# A nanobody against Acinetobacter homoserine dehydrogenase

The starting design is a 115-residue nanobody with no confidently predicted position on its target, homoserine dehydrogenase from Acinetobacter. The structures and effects described here come from structure prediction, with no experimental test of binding.

Target sequence: MAHQHNKKLFFSGATAAALPTVDLFEYNLAGCQILEIEGVFTGTTNFILNDMLQHECAFTESLEKAQAKGIAEPNSSFDVDGWDTAAKITILANTVLGADLKIQDIPRQGISHVTTEHIRDWKKENIIPRLVGFIHIKNQQIQTGVELRLVPANHPFAHLQSSNKCIRVLTKEMGEFVVSGGASAPLATAAAALKDFELMLKTGC

Starting nanobody: QVQLVESGGALVQPGGSLRLSCAASGFTFINPYLRWYRQAPGKEREWVAGMLDVGSYTSYEDSVKGRFTISRDDARNTVYLQMNSLKPEDTAVYYCNVLSLTDYWGQGTQVTVSS

A model of the two together, with the target as the first chain:
């Protein structure tokens, strides 16, 4: 058991001290019951959806812009089809909640079906599309998915720039916590978001 | 296979009220965007009201604000449109709609406002 605590070194060559955000993995010790974890993890989809909203252009046009700017790879199906988000939701569910999920178990919707007609309607309705990965816990059952989510303009996911990531956590005891950060390497951004989230939980639980 | 069935359409006098219902089955998404549309004869289908599950956000087309209210009953998997102070220009076929992997539409219910 003691040597198995070295699983904290799995993120880097640094020691477990680089993971004092492990309190995020030990929520039960903080006394907060997690009800929902939701996030916007993929900057490529933020760029494409923002560009479509701003210019009312087709998905393929915005994807080509993302590729030309180096934001999206020439083969960007992993991002736009929601596999990247599904992978991150799988990791979070398994590491935070002790689930035993595989990426193939995550129901998944991408963004490639969004049309200019959808965009025009959503602008009129004052709602914003985002590719959201979610983990919801109800009656001790974990539900996960990746979906195109529509949010009102005042929602934390509404006004993300292409490089932003955002994680929303709903707890029973302390309500909603939102952590967002700017772009960097994905691992650095994820570590920063988890560290900021852990700080918020220490002050609220 | 999502199915949507609207009901509650009727002939009413100006100033009257109706409540439309949309029963949904086969619904598998946790946070759907639920909408009511209407289509008057010879006109394009227009959005009337929408409801996001997130934060219980509701929104309405300007001409129906204050008169129409969208709501849902999760236990019955049903969406409602309460329509008050009905006007002749509210005469239309009313449709409910659910955004998901594929847009789903009901067959519509006729509302006629006439003296």
């Amino acid at each position: 058991m003691a040597h198995q605590h070295n699983k904290k070194l799995f993120f880097s060559g640094a020691t477990a001290a680089a993971l004092p955000t492990v309190d995020l993995f030990e929520y039960n010790l903080a006394g907060c019951q997690i009800l929902e974890i939701e996030g916007v993890f993929t900057g490529t989809t933020n760029f494409i959806l923002n560009d479509m909203l701003q210019h009312e252009c087709a998905f393929t046009e915005s994807l080509e812009k993302a590729q030309a700017k180096g934001i999206a790879e020439p083969n960007s199906s992993f991002d736009v089809d929601g596999w990247d988000t599904a992978a991150k939701i799988t990791i979070l569910a398994n590491t935070v909640l002790g689930a035993d999920l595989k990426i193939q178990d995550i129901p998944r919707q991408g963004i490639s079906h969004v049309t200019t007609e959808h965009i025009r309607d959503w602008k009129k309705e004052n709602i914003i599309p985002r590719l959201v990965g979610f983990i919801h816990i109800k009656n001790q059952q974990i539900q996960t998915g990746v979906e195109l989510r529509l949010v009102p303009a005042n929602h934390p996911f509404a006004h993300l720039q292409s490089s932003n990531k955002c994680i929303r956590v709903l707890t029973k005891e302390m309500g909603e916590f939102v952590v967002s950060g700017g772009a960097s390497a994905p691992l650095a951004t994820a570590a920063a978001a988890l560290k900021d989230f852990e700080l918020m939980l220490k002050t609220g639980c | 296979q999502v199915q949507l069935v609207e009901s509650g359409g009727a002939l009413v006098q100006p100033g009257g009220s109706l409540r439309l219902s949309c029963a949904a089955s086969g619904f598998t998404f946790i946070n759907p965007y639920l909408r009511w549309y209407r289509q008057a004869p010879g006109k394009e289908r227009e959005w009337v009201a929408g409801m996001l599950d997130v934060g219980s956000y509701t929104s309405y087309e300007d001409s129906v604000k204050g008169r129409f209210t969208i709501s849902r009953d999760d236990a019955r998997n049903t969406v409602y449109l309460q329509m008050n102070s009905l006007k002749p220009e509210d005469t239309a076929v009313y449709y409910c709609n659910v955004l998901s992997l594929t847009d789903y539409w009901g067959q519509g219910t006729q509302v006629t406002v006439s003296s």

Residues are numbered sequentially along each chain, without an antibody numbering scheme. Mutations are always in the binder. Each round is compared with the current lead, the best design so far, which at first is the starting design.

## The CDR loops

Round 1 combines R35→Y in CDR1 with L101→F in CDR3, and the design ranks lower. Both mutations introduce aromatic rings, but with no reliable pose before or after, contacts cannot explain the drop.

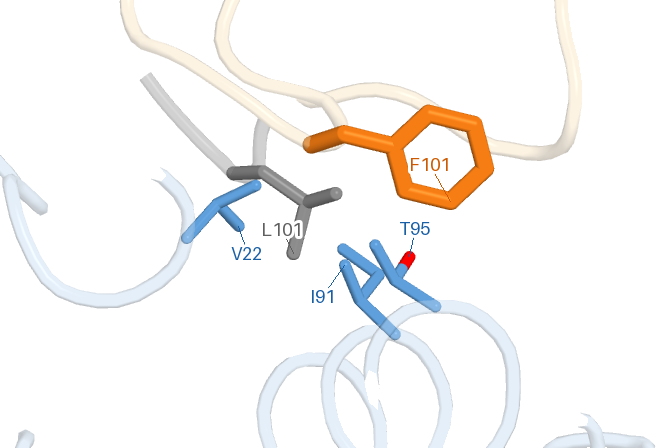
L101→F near target V22, I91 and T95, with the old binder laid onto the new pose; in the close-ups, old side chains are gray, new ones orange and target residues blue. Here and below, any dashes link polar atoms that lie close in one sampled model; the discussion ignores those that don't recur across predictions.

Round 2 pairs R35→Y with Y57→V in CDR2, and computed binding goes down. The placement is still uncertain. Both variants so far lose the positive charge of R35, which may matter, but neither tests it alone.

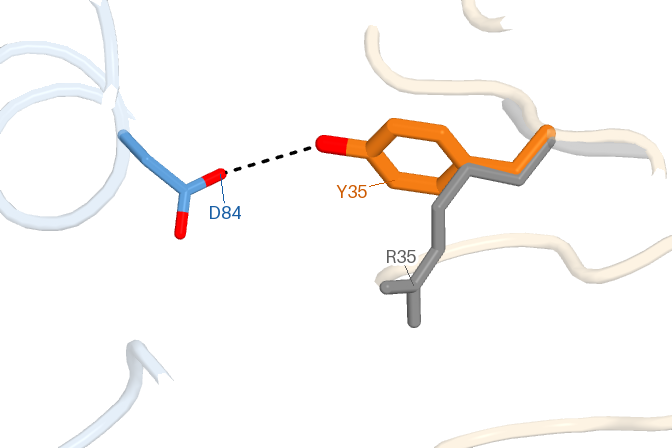
R35→Y near target D84, with the old binder laid onto the new pose.

In round 3, F29→L in CDR1 ranks far higher and becomes the current lead. The model now settles on a pose, in which L29 only grazes target E147. So slight a contact does not explain the gain. Perhaps the smaller side chain lets the loop take a shape that fits.

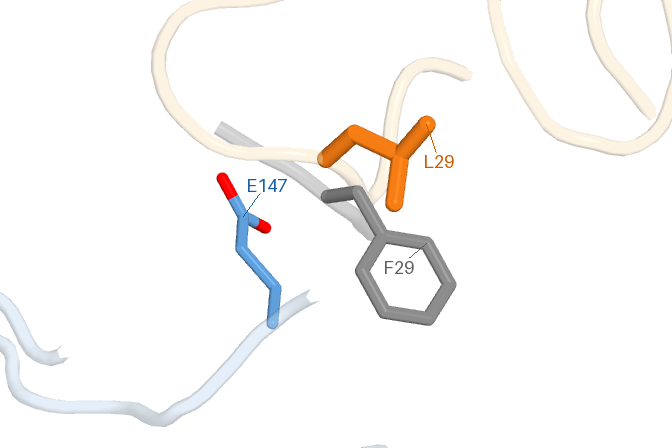
F29→L beside target E147.

Round 4 changes the next residue, I30→R, and is predicted to be strongly deleterious. I30 rests against target F134, H136 and Q143, all on strands, whereas the arginine variant loses the confident pose. This patch seems to suit a compact hydrophobic side chain better than a long, charged one.

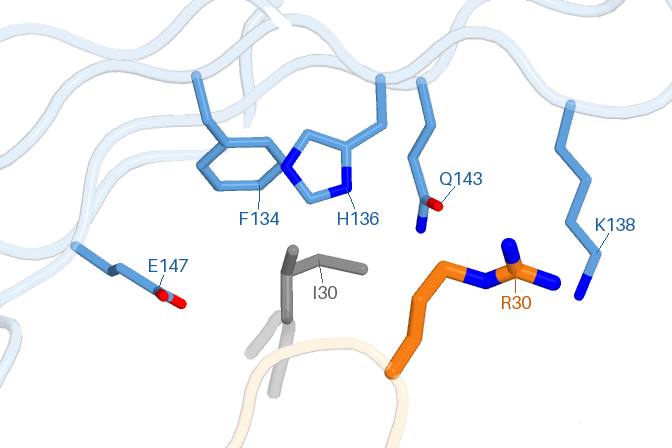
I30→R among target F134, H136, K138, Q143 and E147, with the variant laid onto the earlier pose.

## CDR3 between the target's helix and strands

Round 5 brings two CDR3 mutations, L99→W and S100→K, which together are predicted to be neutral. L99 lies against target I127 and L150. The larger tryptophan spans target H118, W122, L148 and L150, and hydrogen-bonds to the L148 backbone. K100 replaces a faint contact with target L150 by a salt bridge to target E147.

The pose also shifts. Binder N31 meets target R149, and binder Y33 gains a hydrogen bond to target E125, while binder Y37 loses its own and packing on target P152 and H155 disappears. Gains and losses may cancel, and the lead stays unchanged.

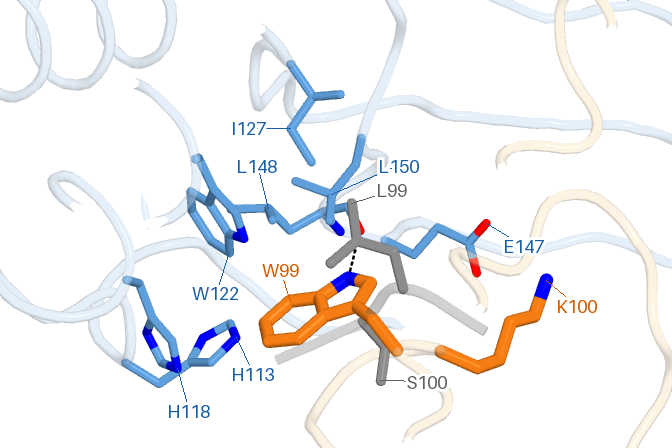
L99→W and S100→K with target H113, H118, W122, I127, E147, L148 and L150.

Round 6 tries L99→W with L101→G, and computed binding goes up, so both are carried forward. L101 had covered target H118, W122 and L148. W99 now takes over that surface, again reaching target L150 and bonding to the L148 backbone, while the backbone of G101 hydrogen-bonds to target H113. The pose shifts much as in round 5. Glycine plausibly leaves room for the tryptophan, though neither mutation is tested alone here.

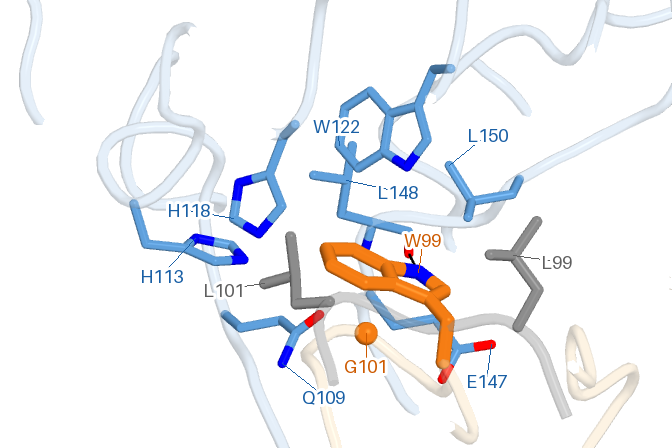
L99→W and L101→G with target Q109, H113, H118, W122, E147, L148 and L150.

## Side chains around the central contact

In round 7, S59→H in CDR2 with D103→T in CDR3 ranks lower. H59 presses on target E125, which serine hardly reached, but T103 lacks the hydrogen bond that aspartate made to target H118. Binder Y37, W47 and Y57 also lose contacts with target D121, K124 and E125, respectively. New hydrogen bonds from binder N31 and G101 apparently do not compensate, and either mutation could be responsible.

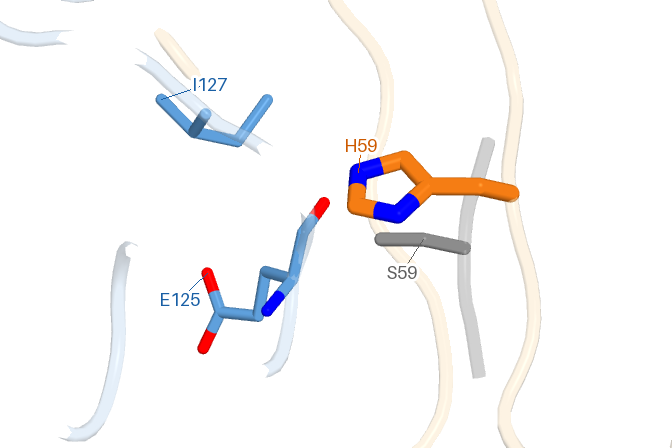
S59→H beside target E125 and I127.

Round 8 tests S100→K alone, and computed binding holds about level. Lysine again forms a salt bridge with target E147, where serine made only light contact, while binder I30 slips off target F134. Salt bridges often yield little because both charges must shed water, which may apply here. S100 stays.

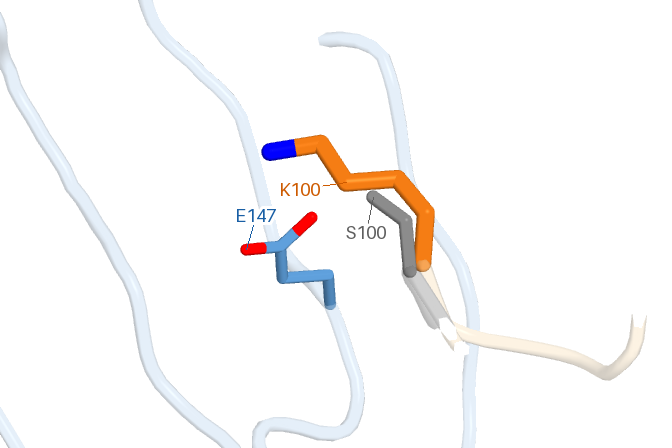
S100→K beside target E147.

With N31→W in CDR1 and G101→V in CDR3, round 9 sends computed binding sharply down. W31 keeps asparagine's contact with target R149 and adds target E38 and H136. V101 keeps the backbone bond to target H113 and also engages target Q109. These added contacts do not explain the fall, although crowding or the loss of glycine's flexibility might.

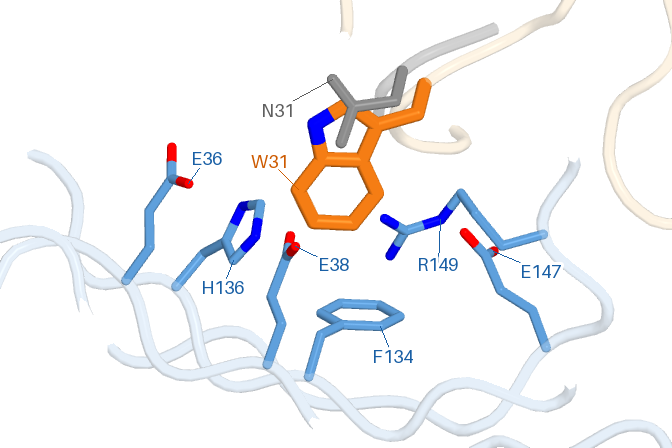
N31→W with target E36, E38, F134, H136, E147 and R149.

Round 10, T102→S in CDR3, is predicted to be neutral and is not kept. Threonine only brushes target Q109 and H113, and serine has no lasting contact, although the backbone of binder G101 gains a bond to target Q109. The lost methyl group appears to contribute little.

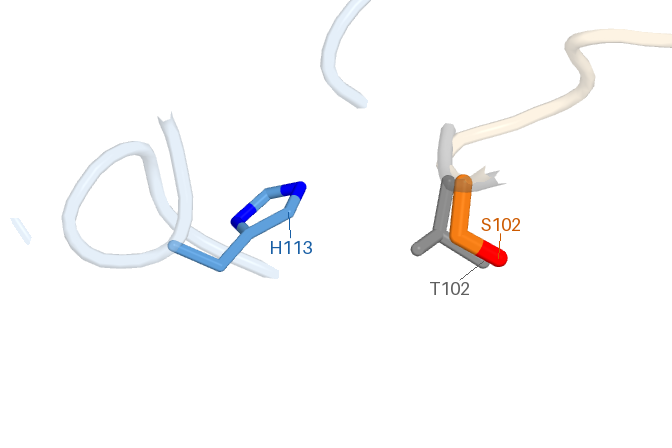
T102→S near target H113.

## CDR2 and the target loops beside it

Round 11 introduces Y57→E and D103→E, and the pair is predicted to be deleterious. Y57 hydrogen-bonds to the backbone of target E125 and N126 and lays its ring on target I127 and P152. Glutamate retains only slight contact with target P152 and N154. Since E103 preserves the bond to target H118, losing the tyrosine is the likelier cause.

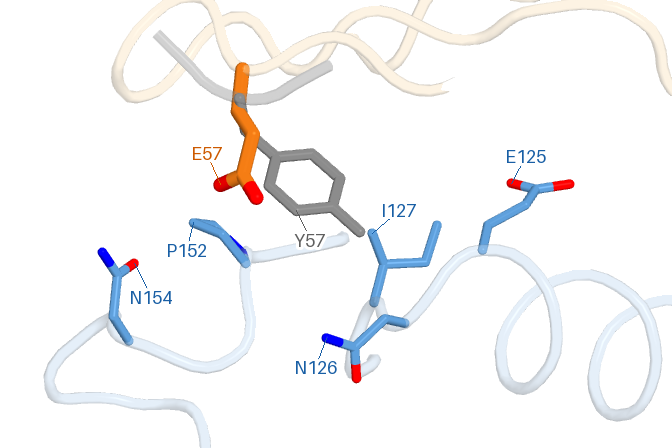
Y57→E with target E125, N126, I127, P152 and N154.

Round 12 makes L52→N and G55→Y, both in CDR2. The design ranks far higher and becomes the current lead. N52 gives up leucine's packing on target V151 and P152 and merely skims target L150. Y55, where glycine had no stable contact, covers target V151, P152 and H155 and hydrogen-bonds to target R149. Tyrosine suits this mixed surface, offering a flat ring and a polar tip. Asparagine may make room for it, so the gain belongs to the pair.

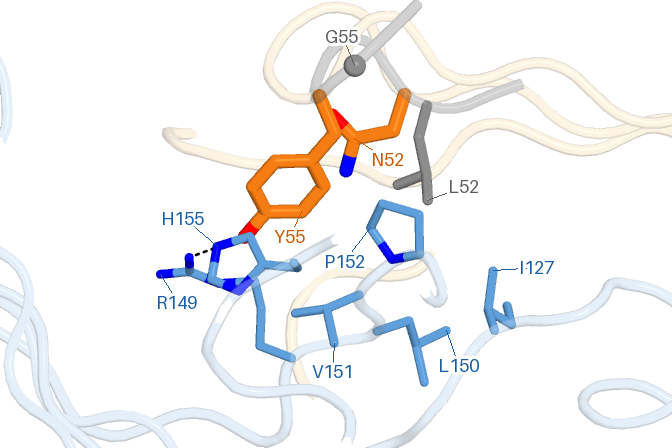
G55→Y and L52→N with target I127, R149, L150, V151, P152 and H155.

## Contacts along the target's strands

In round 13, W99→Q is predicted to be strongly deleterious. Glutamine keeps the bond to the backbone of target L148 and the contact with target L150, but loses the packing on target H118, W122 and L148. The hydrogen bonds of binder G101 and D103 vanish too. This single mutation suggests that the broad ring matters, both for covering nonpolar surface and for holding CDR3 in place.

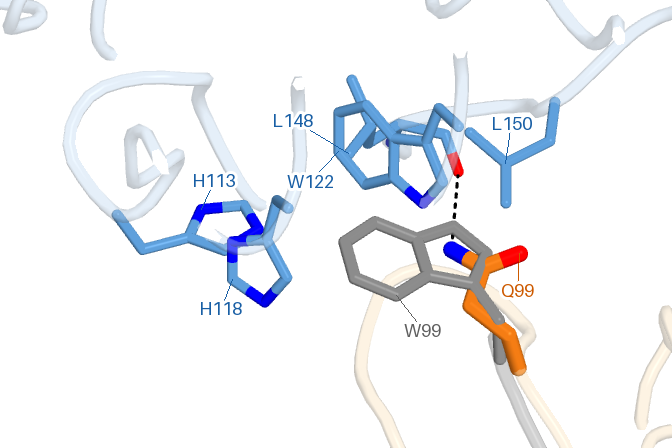
W99→Q with target H113, H118, W122, L148 and L150.

Round 14 combines I30→E with Y55→W and ranks far lower. E30 trades the packing on target F134, H136 and Q143 for a salt bridge to target K138. W55 still covers target P152 and H155, but loses target V151 and the bond to target R149, which binder N31 also leaves. The effects cannot be separated, though a charge at position 30 fares poorly in round 4 as well.

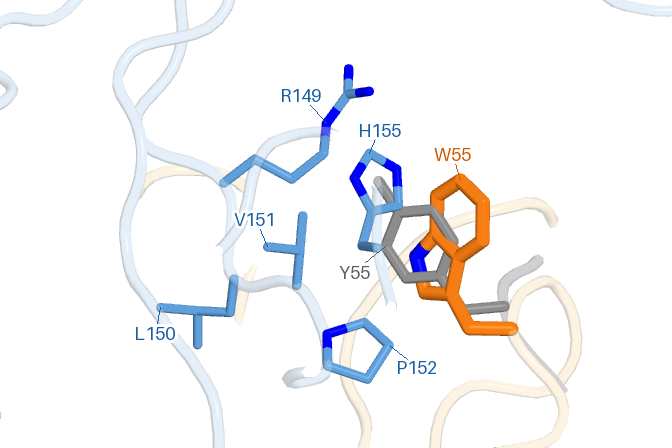
Y55→W with target R149, L150, V151, P152 and H155.

For T102→L in round 15, computed binding is about unchanged, and the lead keeps threonine. Leucine turns a glancing contact into packing against target H113. Together with the serine result, this suggests a tolerant position at the interface's edge.

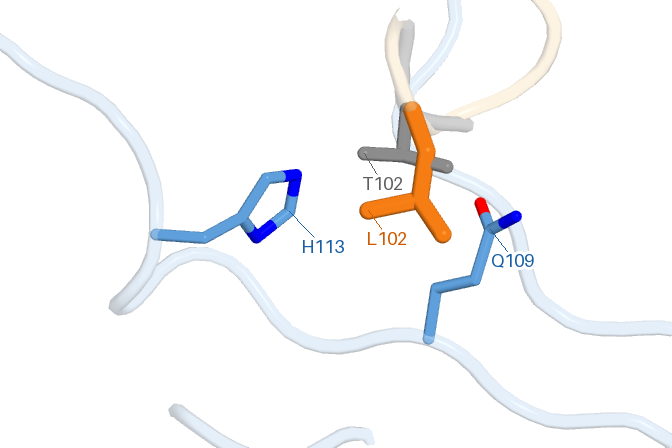
T102→L near target Q109 and H113.

Round 16 restores two starting residues, Y55→G and G101→L, and computed binding goes down steeply. G55 loses all of tyrosine's contacts. L101 keeps the backbone bond to target H113 and leans on target Q109 and E147. Elsewhere, binder Y33 lets go of target E125 and binder I30 of target H136, while binder N31 and R35 gain contacts. Removing the tyrosine and crowding CDR3 could both contribute.

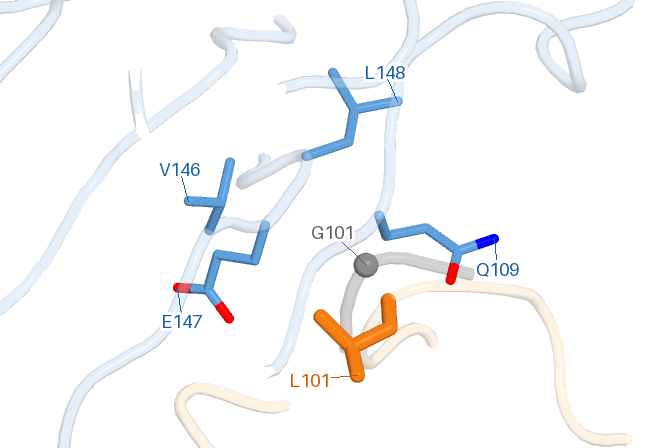
G101→L with target Q109, V146, E147 and L148.

## What the target wants from a binder

The best design overall is the round 12 lead, carrying F29→L, L52→N, G55→Y, L99→W and L101→G. It ranks far higher than the start and has a confidently predicted interface.

Final nanobody: QVQLVESGGALVQPGGSLRLSCAASGFTLINPYLRWYRQAPGKEREWVAGMNDVYSYTSYEDSVKGRFTISRDDARNTVYLQMNSLKPEDTAVYYCNVWSGTDYWGQGTQVTVSS

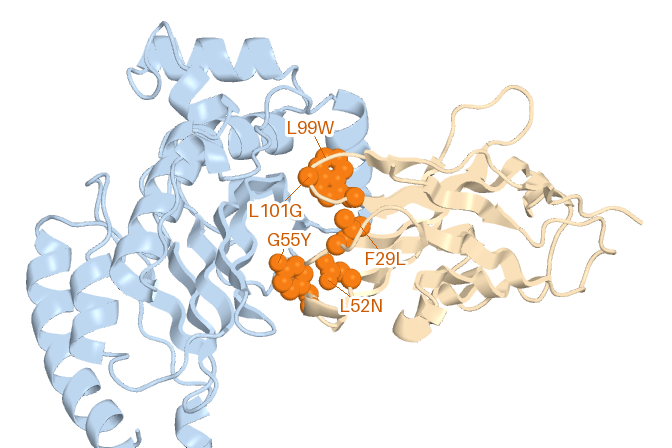
The final complex, with the target pale blue, the binder pale orange and side chains that differ from the start as orange spheres.

The predictions favor tryptophan at binder position 99, bridging target H118, W122, L148 and L150, with glycine nearby at 101. In CDR1, they favor leucine over phenylalanine at 29 and a hydrophobic I30 on the strands. In CDR2, they favor tyrosines at 55 and 57, whose rings flank target P152 while making hydrogen bonds, with N52 accompanying Y55.

Polar contacts complete the modelled interface. Binder Y33 and R35 engage target E125, binder Y37 bonds to target D121, and binder D103 to target H118, while framework W47 rests on target K124 and E125. Their individual contributions are untested.

The predictions disfavor arginine at 30 and glutamine at 99. On the weaker evidence of paired mutations, they also disfavor glutamate at 30, tryptophan at 31, larger side chains at 101 and replacing either CDR2 tyrosine. Positions 100 and 102 tolerate the changes tried, but an extra salt bridge or extra packing there brings no computed gain.